The target was the putative ribosomal protein YlxQ from Eubacteriales.

Target sequence: MLLNRDAANLLGLMVRAGALVSGSQVLPAVRQKQAVLVLLASDSSQGTQKQVTDKCHYYQVECLMVEDSEALSTAIGKHNRKSVAILNAGFAKKLKEKLGVGEENGETK

Starting minibinder sequence: SEEFLRRLYKVMRRFNKVVKRFIADLPLEFYEAFEAWIARNRGRTFKSPYDAYEDFLREMMKDPKLRPLAEAVYRAFMRYRRQ

Predicted complex (target, then binder):
Amino acid sequence: MLLNRDAANLLGLMVRAGALVSGSQVLPAVRQKQAVLVLLASDSSQGTQKQVTDKCHYYQVECLMVEDSEALSTAIGKHNRKSVAILNAGFAKKLKEKLGVGEENGETK
Amino acid sequence: SEEFLRRLYKVMRRFNKVVKRFIADLPLEFYEAFEAWIARNRGRTFKSPYDAYEDFLREMMKDPKLRPLAEAVYRAFMRYRRQ
Repeated sequence: MLLNRDAANLLGLMVRAGALVSGSQVLPAVRQKQAVLVLLASDSSQGTQKQVTDKCHYYQVECLMVEDSEALSTAIGKHNRKSVAILNAGFAKKLKEKLGVGEENGETK
Repeated sequence: SEEFLRRLYKVMRRFNKVVKRFIADLPLEFYEAFEAWIARNRGRTFKSPYDAYEDFLREMMKDPKLRPLAEAVYRAFMRYRRQ
């Protein structure tokens, strides 16, 4: 799904608030049950996608695919980041709303 | 200034780690209020980023919606500053 401006702005706030980790910190945060939501770049390798999605599934952490690693990295002020872990439920809920994953689409009947 | 703003966010992040240890994660509304406070106060001068953050907390205590949370956070912050 496309990383729009509102979602990117919210990711920036999460960085400033200390509610997001990226890079090598993502999978440890999943294993330690600190991660509430993981965003995974659609242009990451199939090996990376499998590793991240498998780990998220095992620990019951939601994982969303986003377009793309450049947009994701720019939003958080980093380079070459393929995934992020969001550590705060309120931020995760609001982010899903900005991405159109939540109730606004009317598909939760 | 940009440098002062960076130091202010650093104070907030360090303090959030303390709050998380003893109280809980602060809700999204708290961080949104902080961003709004920063925007309203962009031209003001503060002696330190600690004084700026304290001013933010005092302002939040005036908002009936946020007051109970702001009072709890203020008490924790004042204890944090003493360390």

None of the binders was made or tested, and all structures and binding effects are computed predictions.

The first candidate took the starting design as its template and put glutamate in place of Lys20, methionine in place of Leu28 and asparagine in place of Tyr31. Lys20 had grazed target Gln34, Leu28 had rested on target Phe91 and Lys94, and Tyr31 had covered target Leu13, Ala17 and Phe91. Together the replacements seemed to leave predicted affinity lower. No reliable binding mode emerged, perhaps because a largely nonpolar patch lost its aromatic cover, although the three effects could not be separated.

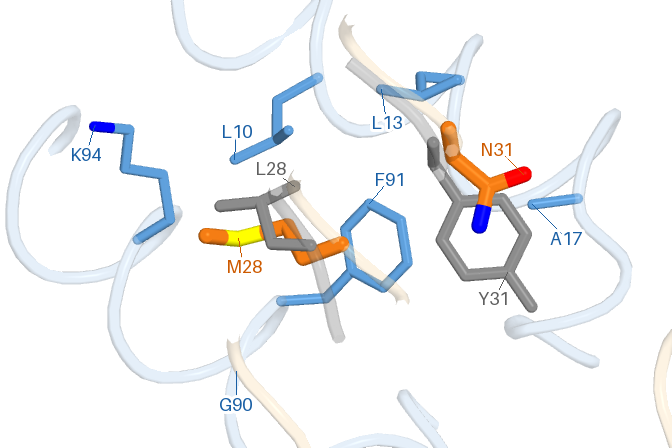
Methionine in place of Leu28 and asparagine in place of Tyr31 near target Leu13, Ala17, Phe91 and Lys94, with old side chains gray, new ones orange and target residues blue. Dashes in these pictures mark polar contacts in a single prediction; the text goes by what most predictions agree on, which may be fewer bonds.

The next candidate carried lysine in place of Glu35, a helix 2 residue that had lain against target Leu13 and formed a salt bridge with target Arg16. This variant was predicted to be less able to bind. It could not be placed on the target with confidence, plausibly because the charge reversal set two positive groups against each other.

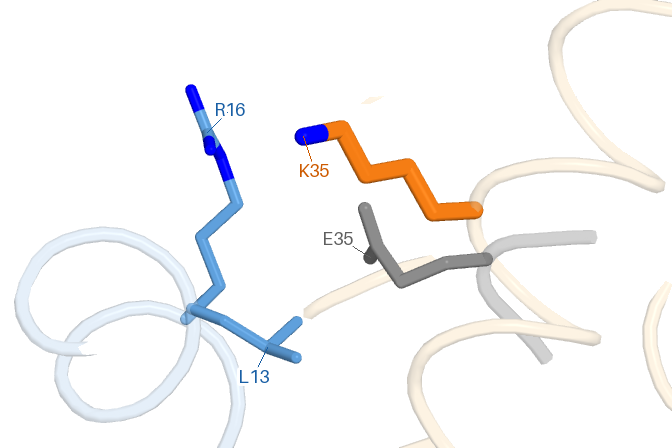
Lysine in place of Glu35, with target Leu13 and Arg16.

Threonine was then tried in place of the binder's Arg13, which had extended from helix 1 across target Arg16, Ala17 and Gly18. Given this replacement, binding was expected to diminish. The complex became uncertain, suggesting that a short, branched side chain could not span that stretch of the target.

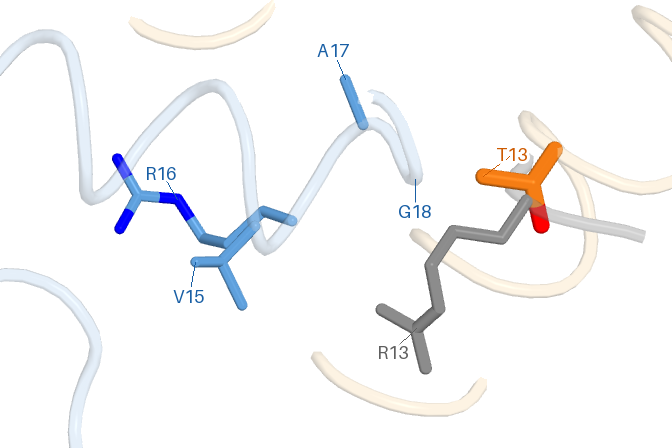
Threonine in place of Arg13, with target Val15, Arg16, Ala17 and Gly18.

Another candidate had alanine in place of the same Arg13, the neighbour of target Arg16, Ala17 and Gly18. Once alanine was introduced, the design was modelled as a weaker binder. Again no dependable arrangement was found, and the two results together pointed to a need for reach at this position.

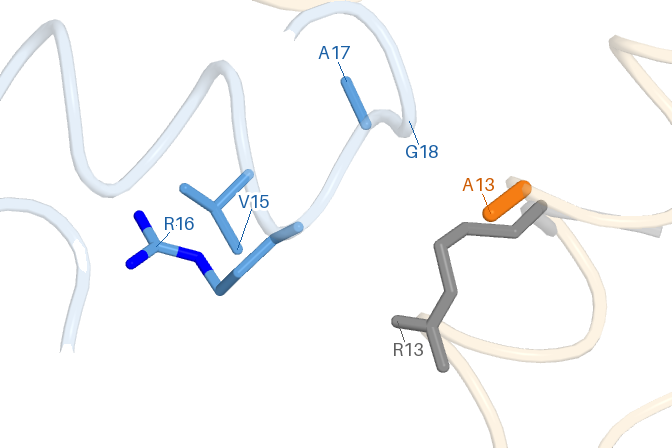
Alanine in place of Arg13, beside target Val15 through Gly18.

Still on the starting template, valine was put in place of Leu28, whose side chain had met target Phe91 and Lys94 from helix 2. The result was a large gain in predicted affinity, and this candidate became the template. Val28 kept both contacts and added target Gly90. Elsewhere on the binder, Asp25 settled against target Asn88, while Glu29 and Glu32 formed salt bridges with target Lys94. The smaller side chain probably let helix 2 sit closer to the target helix, where glycine leaves room for a near approach.

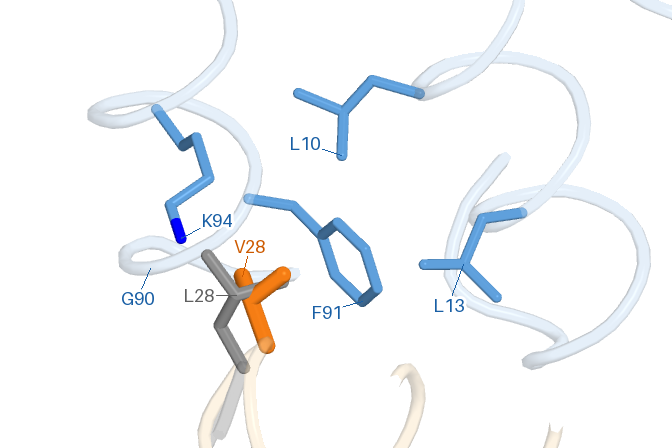
Valine in place of Leu28, with target Leu10, Leu13, Gly90, Phe91 and Lys94.

The Val28 template next received aspartate in place of Tyr9, tryptophan in place of Glu29 and valine in place of Glu32. Tyr9 had leaned on target Arg16, and both glutamates had paired with target Lys94. The combination appeared to leave computed affinity far lower. No trustworthy complex resulted. Removing an aromatic contact and both acidic partners of the lysine may have loosened two parts of the interface at once, but no single replacement could be blamed.

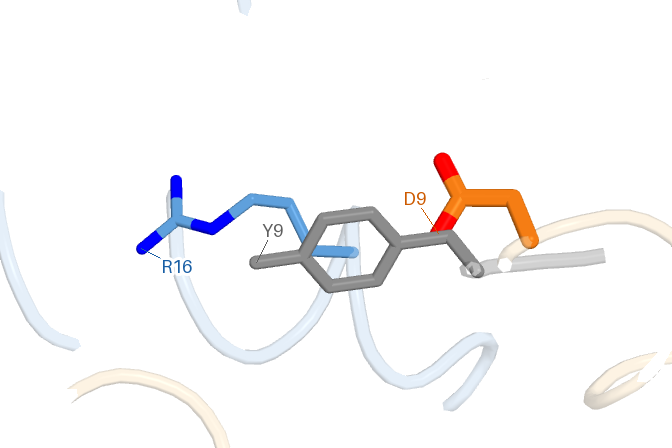
Aspartate in place of Tyr9 near target Arg16, with the variant laid onto the template's pose.

Aspartate in place of Tyr9 was also combined with tryptophan in place of Met12 and threonine in place of Asp25. The original residues had touched target Arg16, Ala17 and Asn88, respectively. This variant was predicted to be much less able to bind, and its position on the target was unresolved. Loss of Tyr9 was shared with the preceding candidate and was therefore a suspect, though a bulky tryptophan beside target Ala17 could also have contributed.

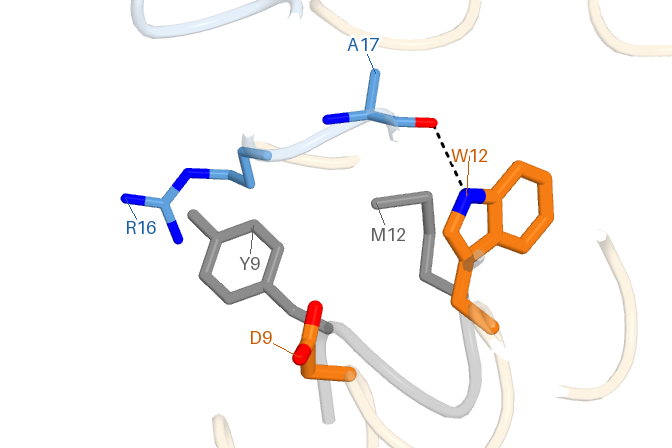
Tryptophan in place of Met12 and aspartate in place of Tyr9, with target Arg16 and Ala17.

The following candidate had glutamine in place of Asn16, isoleucine in place of Leu26 and valine in place of Glu35. Asn16 had brushed target Ala17, Leu26 had made a backbone hydrogen bond to target Asn88, and Glu35 had engaged target Leu13 and Arg16. With these replacements, diminished binding was expected. Gln16 gained a hydrogen bond to the backbone of target Ala17, Ile26 kept the backbone bond, and Val35 still met target Leu13. However, the salt bridge to target Arg16 disappeared, as did the contact between binder Arg13 and target Gly18. The missing charge was a plausible cause, though it was not isolated.

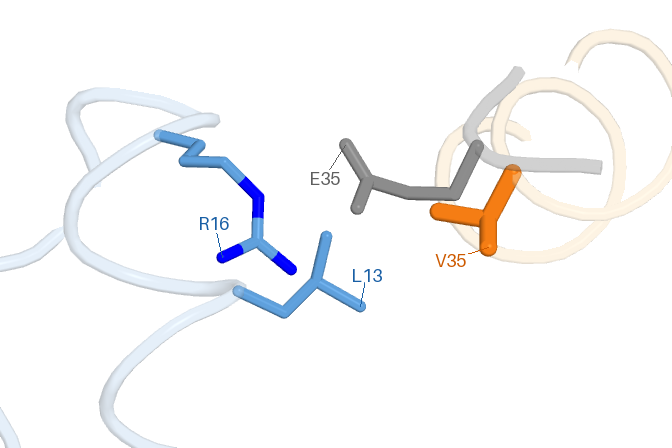
Valine in place of Glu35, with target Leu13 and Arg16.

Leucine was next put in place of both Asn16 and Asp25, with lysine in place of Leu26. Asn16 had only just reached target Ala17, whereas the two loop residues had contacted target Asn88. Once these were introduced, the design became a far weaker binder in the prediction. With no credible bound structure, the cause stayed open, although a change in the loop's shape or charge was possible.

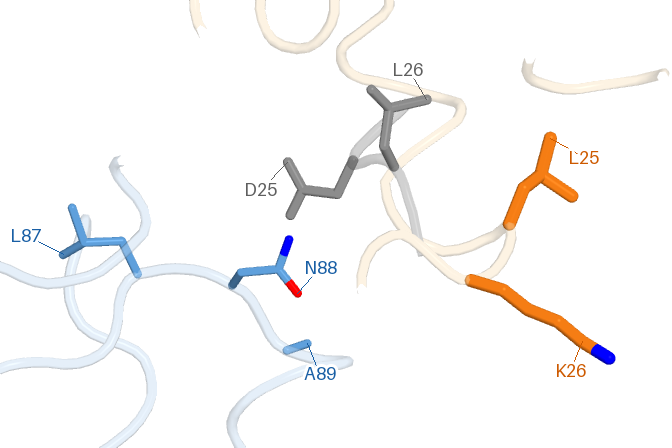
Leucine in place of Asp25 and lysine in place of Leu26 near target Leu87, Asn88 and Ala89, with the variant laid onto the template's pose.

A further candidate combined histidine in place of Arg13, threonine in place of Asn16 and tryptophan in place of Tyr31. Arg13 had spanned target Arg16 through Gly18 and hydrogen-bonded to the Arg16 backbone, Asn16 had skimmed target Ala17, and Tyr31 had covered target Leu13, Ala17 and Phe91. The outcome was a loss of predicted affinity. Trp31 retained the tyrosine's partners, His13 kept only the hydrogen bond and the Ala17 contact, and Thr16 made no lasting contact. Binder Met12 also left target Ala17, and the loop released target Asn88. The larger ring might have shifted the binder, but so might the shorter residue at position 13.

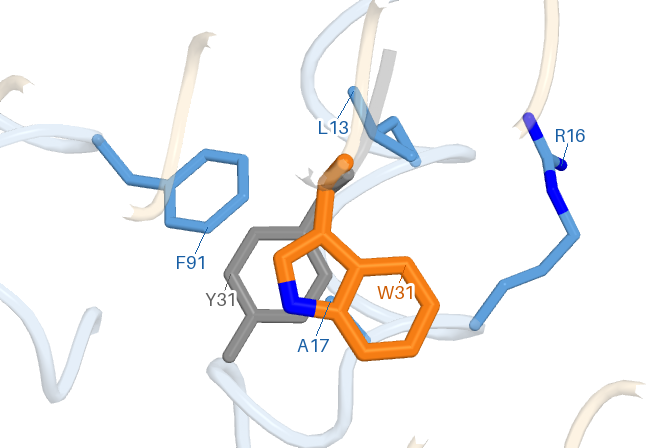
Tryptophan in place of Tyr31, with target Leu13, Arg16, Ala17 and Phe91.

Tryptophan was then tried alone in place of Glu32, a salt-bridge partner of target Lys94. This seemed to leave predicted affinity about where it was, and the template was kept. Trp32 lay against the lysine, and binder Asp25 gained a hydrogen bond to the backbone of target Ala89, while Val28 lost target Gly90 and Glu29 lost its salt bridge. Either the new contacts offset the losses or those salt bridges had contributed little.

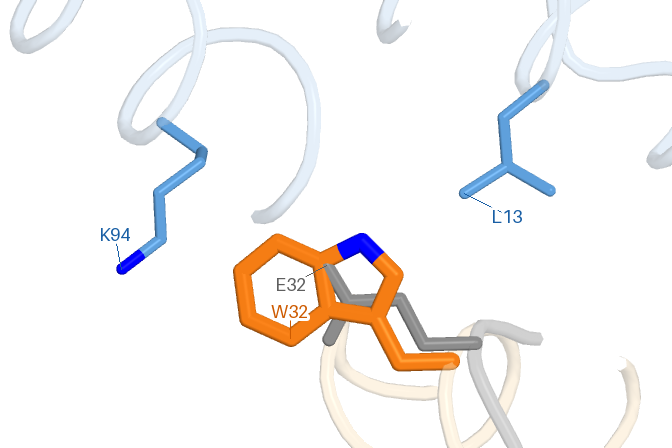
Tryptophan in place of Glu32, with target Leu13 and Lys94.

In the binder's loop, phenylalanine was put in place of Leu26, which had made a backbone hydrogen bond to target Asn88. The variant was modelled as less able to bind. That bond persisted, and only the salt bridge from Glu29 to target Lys94 was lost. Since the preceding candidate had tolerated that loss, the contacts did not clearly explain the result.

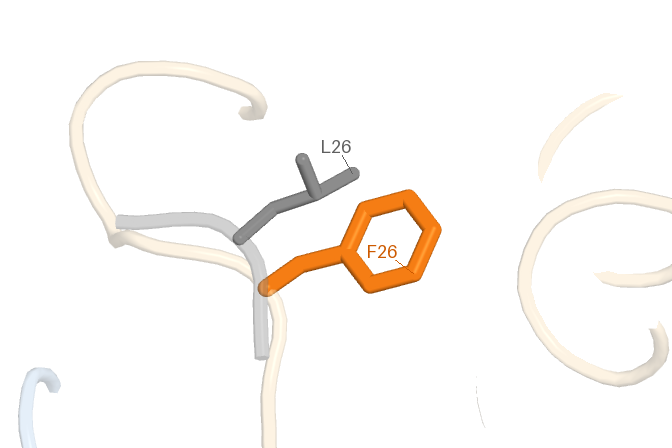
Phenylalanine in place of Leu26, with no target residue close enough to be drawn.

Helix 3 received leucine in place of Met61, which had made no persistent contact with the target. Given this replacement, binding was expected to be essentially unaltered, and it was not carried forward. Leu61 also stayed clear of the target, consistent with a mild hydrophobic exchange outside the interface.

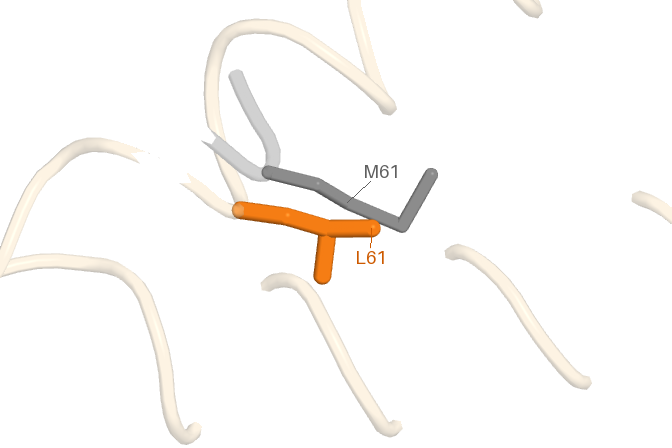
Leucine in place of Met61, with no target residue near enough to show.

Leucine was also tried in place of Glu29, the other acidic partner of target Lys94. Once it was introduced, the design was predicted to bind neither more tightly nor more weakly, so the template stood. Leu29 had no stable contact, the loop lost target Asn88, and binder Arg13 lost target Gly18. A new salt bridge between binder Asp25 and target Lys93 may have compensated.

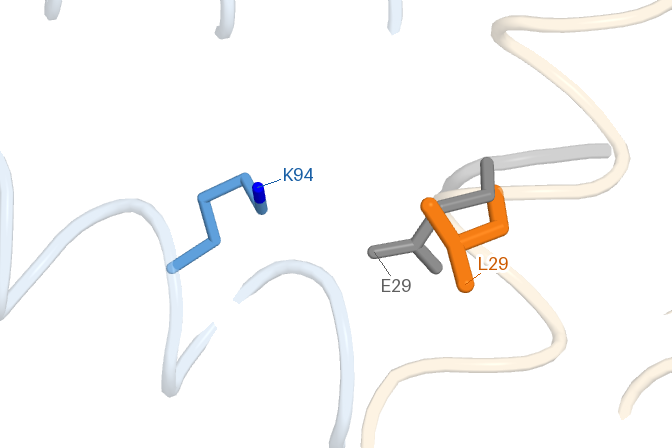
Leucine in place of Glu29, with target Lys94.

The next candidate had glutamine in place of Glu35, which had rested on target Leu13 and paired with target Arg16. It gave a large loss of predicted affinity. Gln35 still touched Leu13, but a hydrogen bond replaced the salt bridge to Arg16, and binder Glu32 lost its bridge to target Lys94. Because glutamine nearly matches glutamate in shape, the negative charge was probably what mattered, in agreement with the lysine and valine candidates at this position.

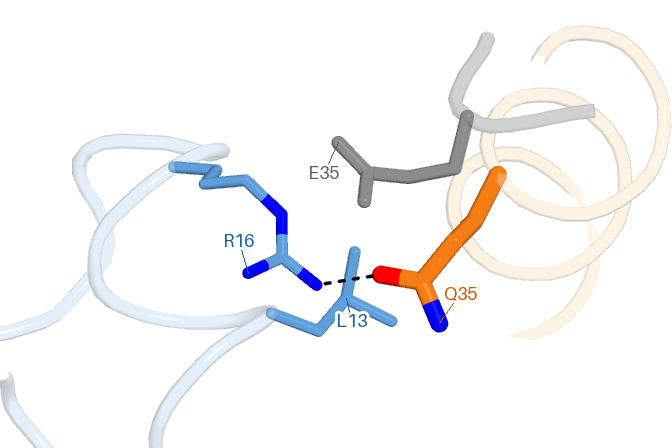
Glutamine in place of Glu35, with target Leu13 and Arg16.

Isoleucine was then put in place of Val28, which had fitted against target Gly90, Phe91 and Lys94. This appeared to leave computed affinity lower. Ile28 kept Phe91 and Lys94 but lost Gly90, and the contacts of binder Asp25, Glu29 and Glu32 that had arrived with valine vanished. Isoleucine shares valine's branching and leucine's size, so small size seemed to be the source of valine's advantage.

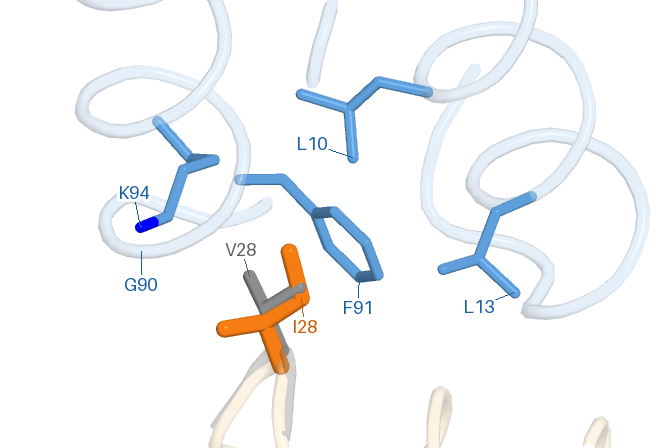
Isoleucine in place of Val28, with target Leu10, Leu13, Gly90, Phe91 and Lys94.

Another candidate carried glutamine in place of Arg13, glutamate in place of Ala36 and leucine in place of Ala76. Arg13 had lain across target Arg16, Ala17 and Gly18 and bonded to the Arg16 backbone, while neither alanine had steadily touched the target. Given these replacements, improved binding was expected, and the candidate became the template. Gln13 preserved the hydrogen bond and the contacts with Ala17 and Gly18, whereas Glu36 and Leu76 remained off the interface. Glutamine may have offered enough reach without a positive charge beside target Arg16, but indirect effects of the other two replacements could not be excluded.

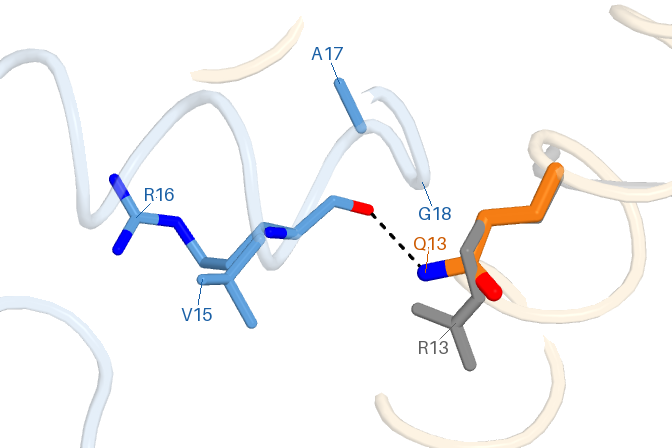
Glutamine in place of Arg13, with target Val15, Arg16, Ala17 and Gly18.

On this template, arginine was put in place of Ala72, a helix 4 residue with no regular target contact. The variant was predicted to be about as able to bind and was not adopted. Arg72 likewise found no partner on the target, which probably explained the lack of effect.

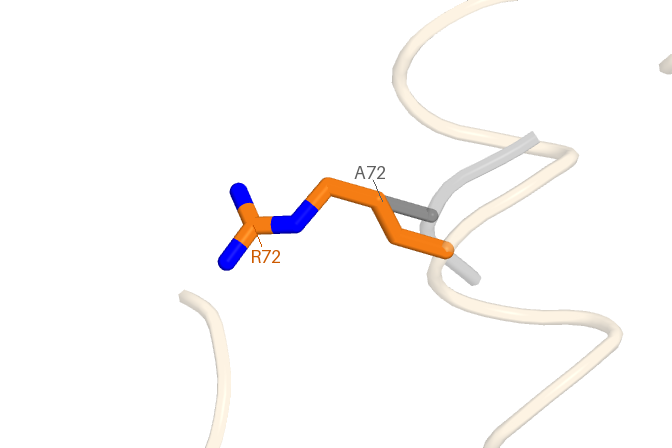
Arginine in place of Ala72, with no target residue within drawing range.

The best design overall therefore had glutamine in place of Arg13, valine in place of Leu28, glutamate in place of Ala36 and leucine in place of Ala76. It was predicted to bind far better than the starting design, through a confidently modelled interface.

Final sequence: SEEFLRRLYKVMQRFNKVVKRFIADLPVEFYEAFEEWIARNRGRTFKSPYDAYEDFLREMMKDPKLRPLAEAVYRLFMRYRRQ

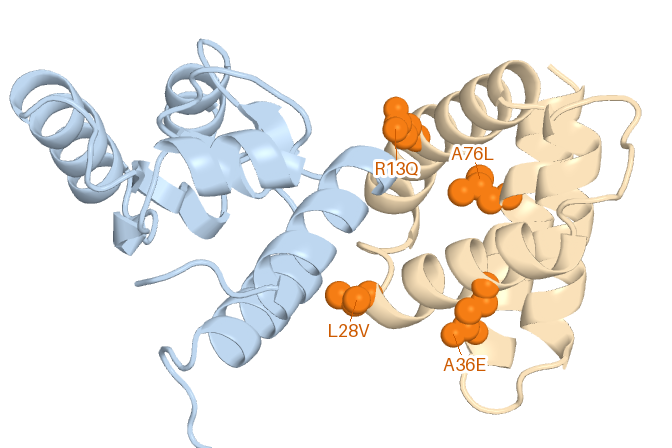
The final complex, with the target pale blue, the binder pale orange and the side chains that differ from the start as orange spheres.

Against this target, the predictions most clearly favored a small hydrophobic valine at binder position 28, facing target Gly90, Phe91 and Lys94, and a negatively charged glutamate at position 35, paired with target Arg16. Position 13 appeared to need a long polar side chain able to reach the backbone of target Arg16, with glutamine present in the best combination. The favored interface also kept Tyr31 over target Leu13, Ala17 and Phe91, Tyr9 on target Arg16 and Met12 on target Ala17, although these were only ever replaced in groups. Binder Asp25 and Leu26 held target Asn88, and Lys20 bonded to the backbone of target Leu87. Glu29 and Glu32 paired with target Lys94, but each tolerated a single replacement, as did positions 61 and 72 outside the interface. The predictions argued against leucine or isoleucine at position 28, a neutral or positive residue at 35, alanine or threonine at 13, and phenylalanine at 26.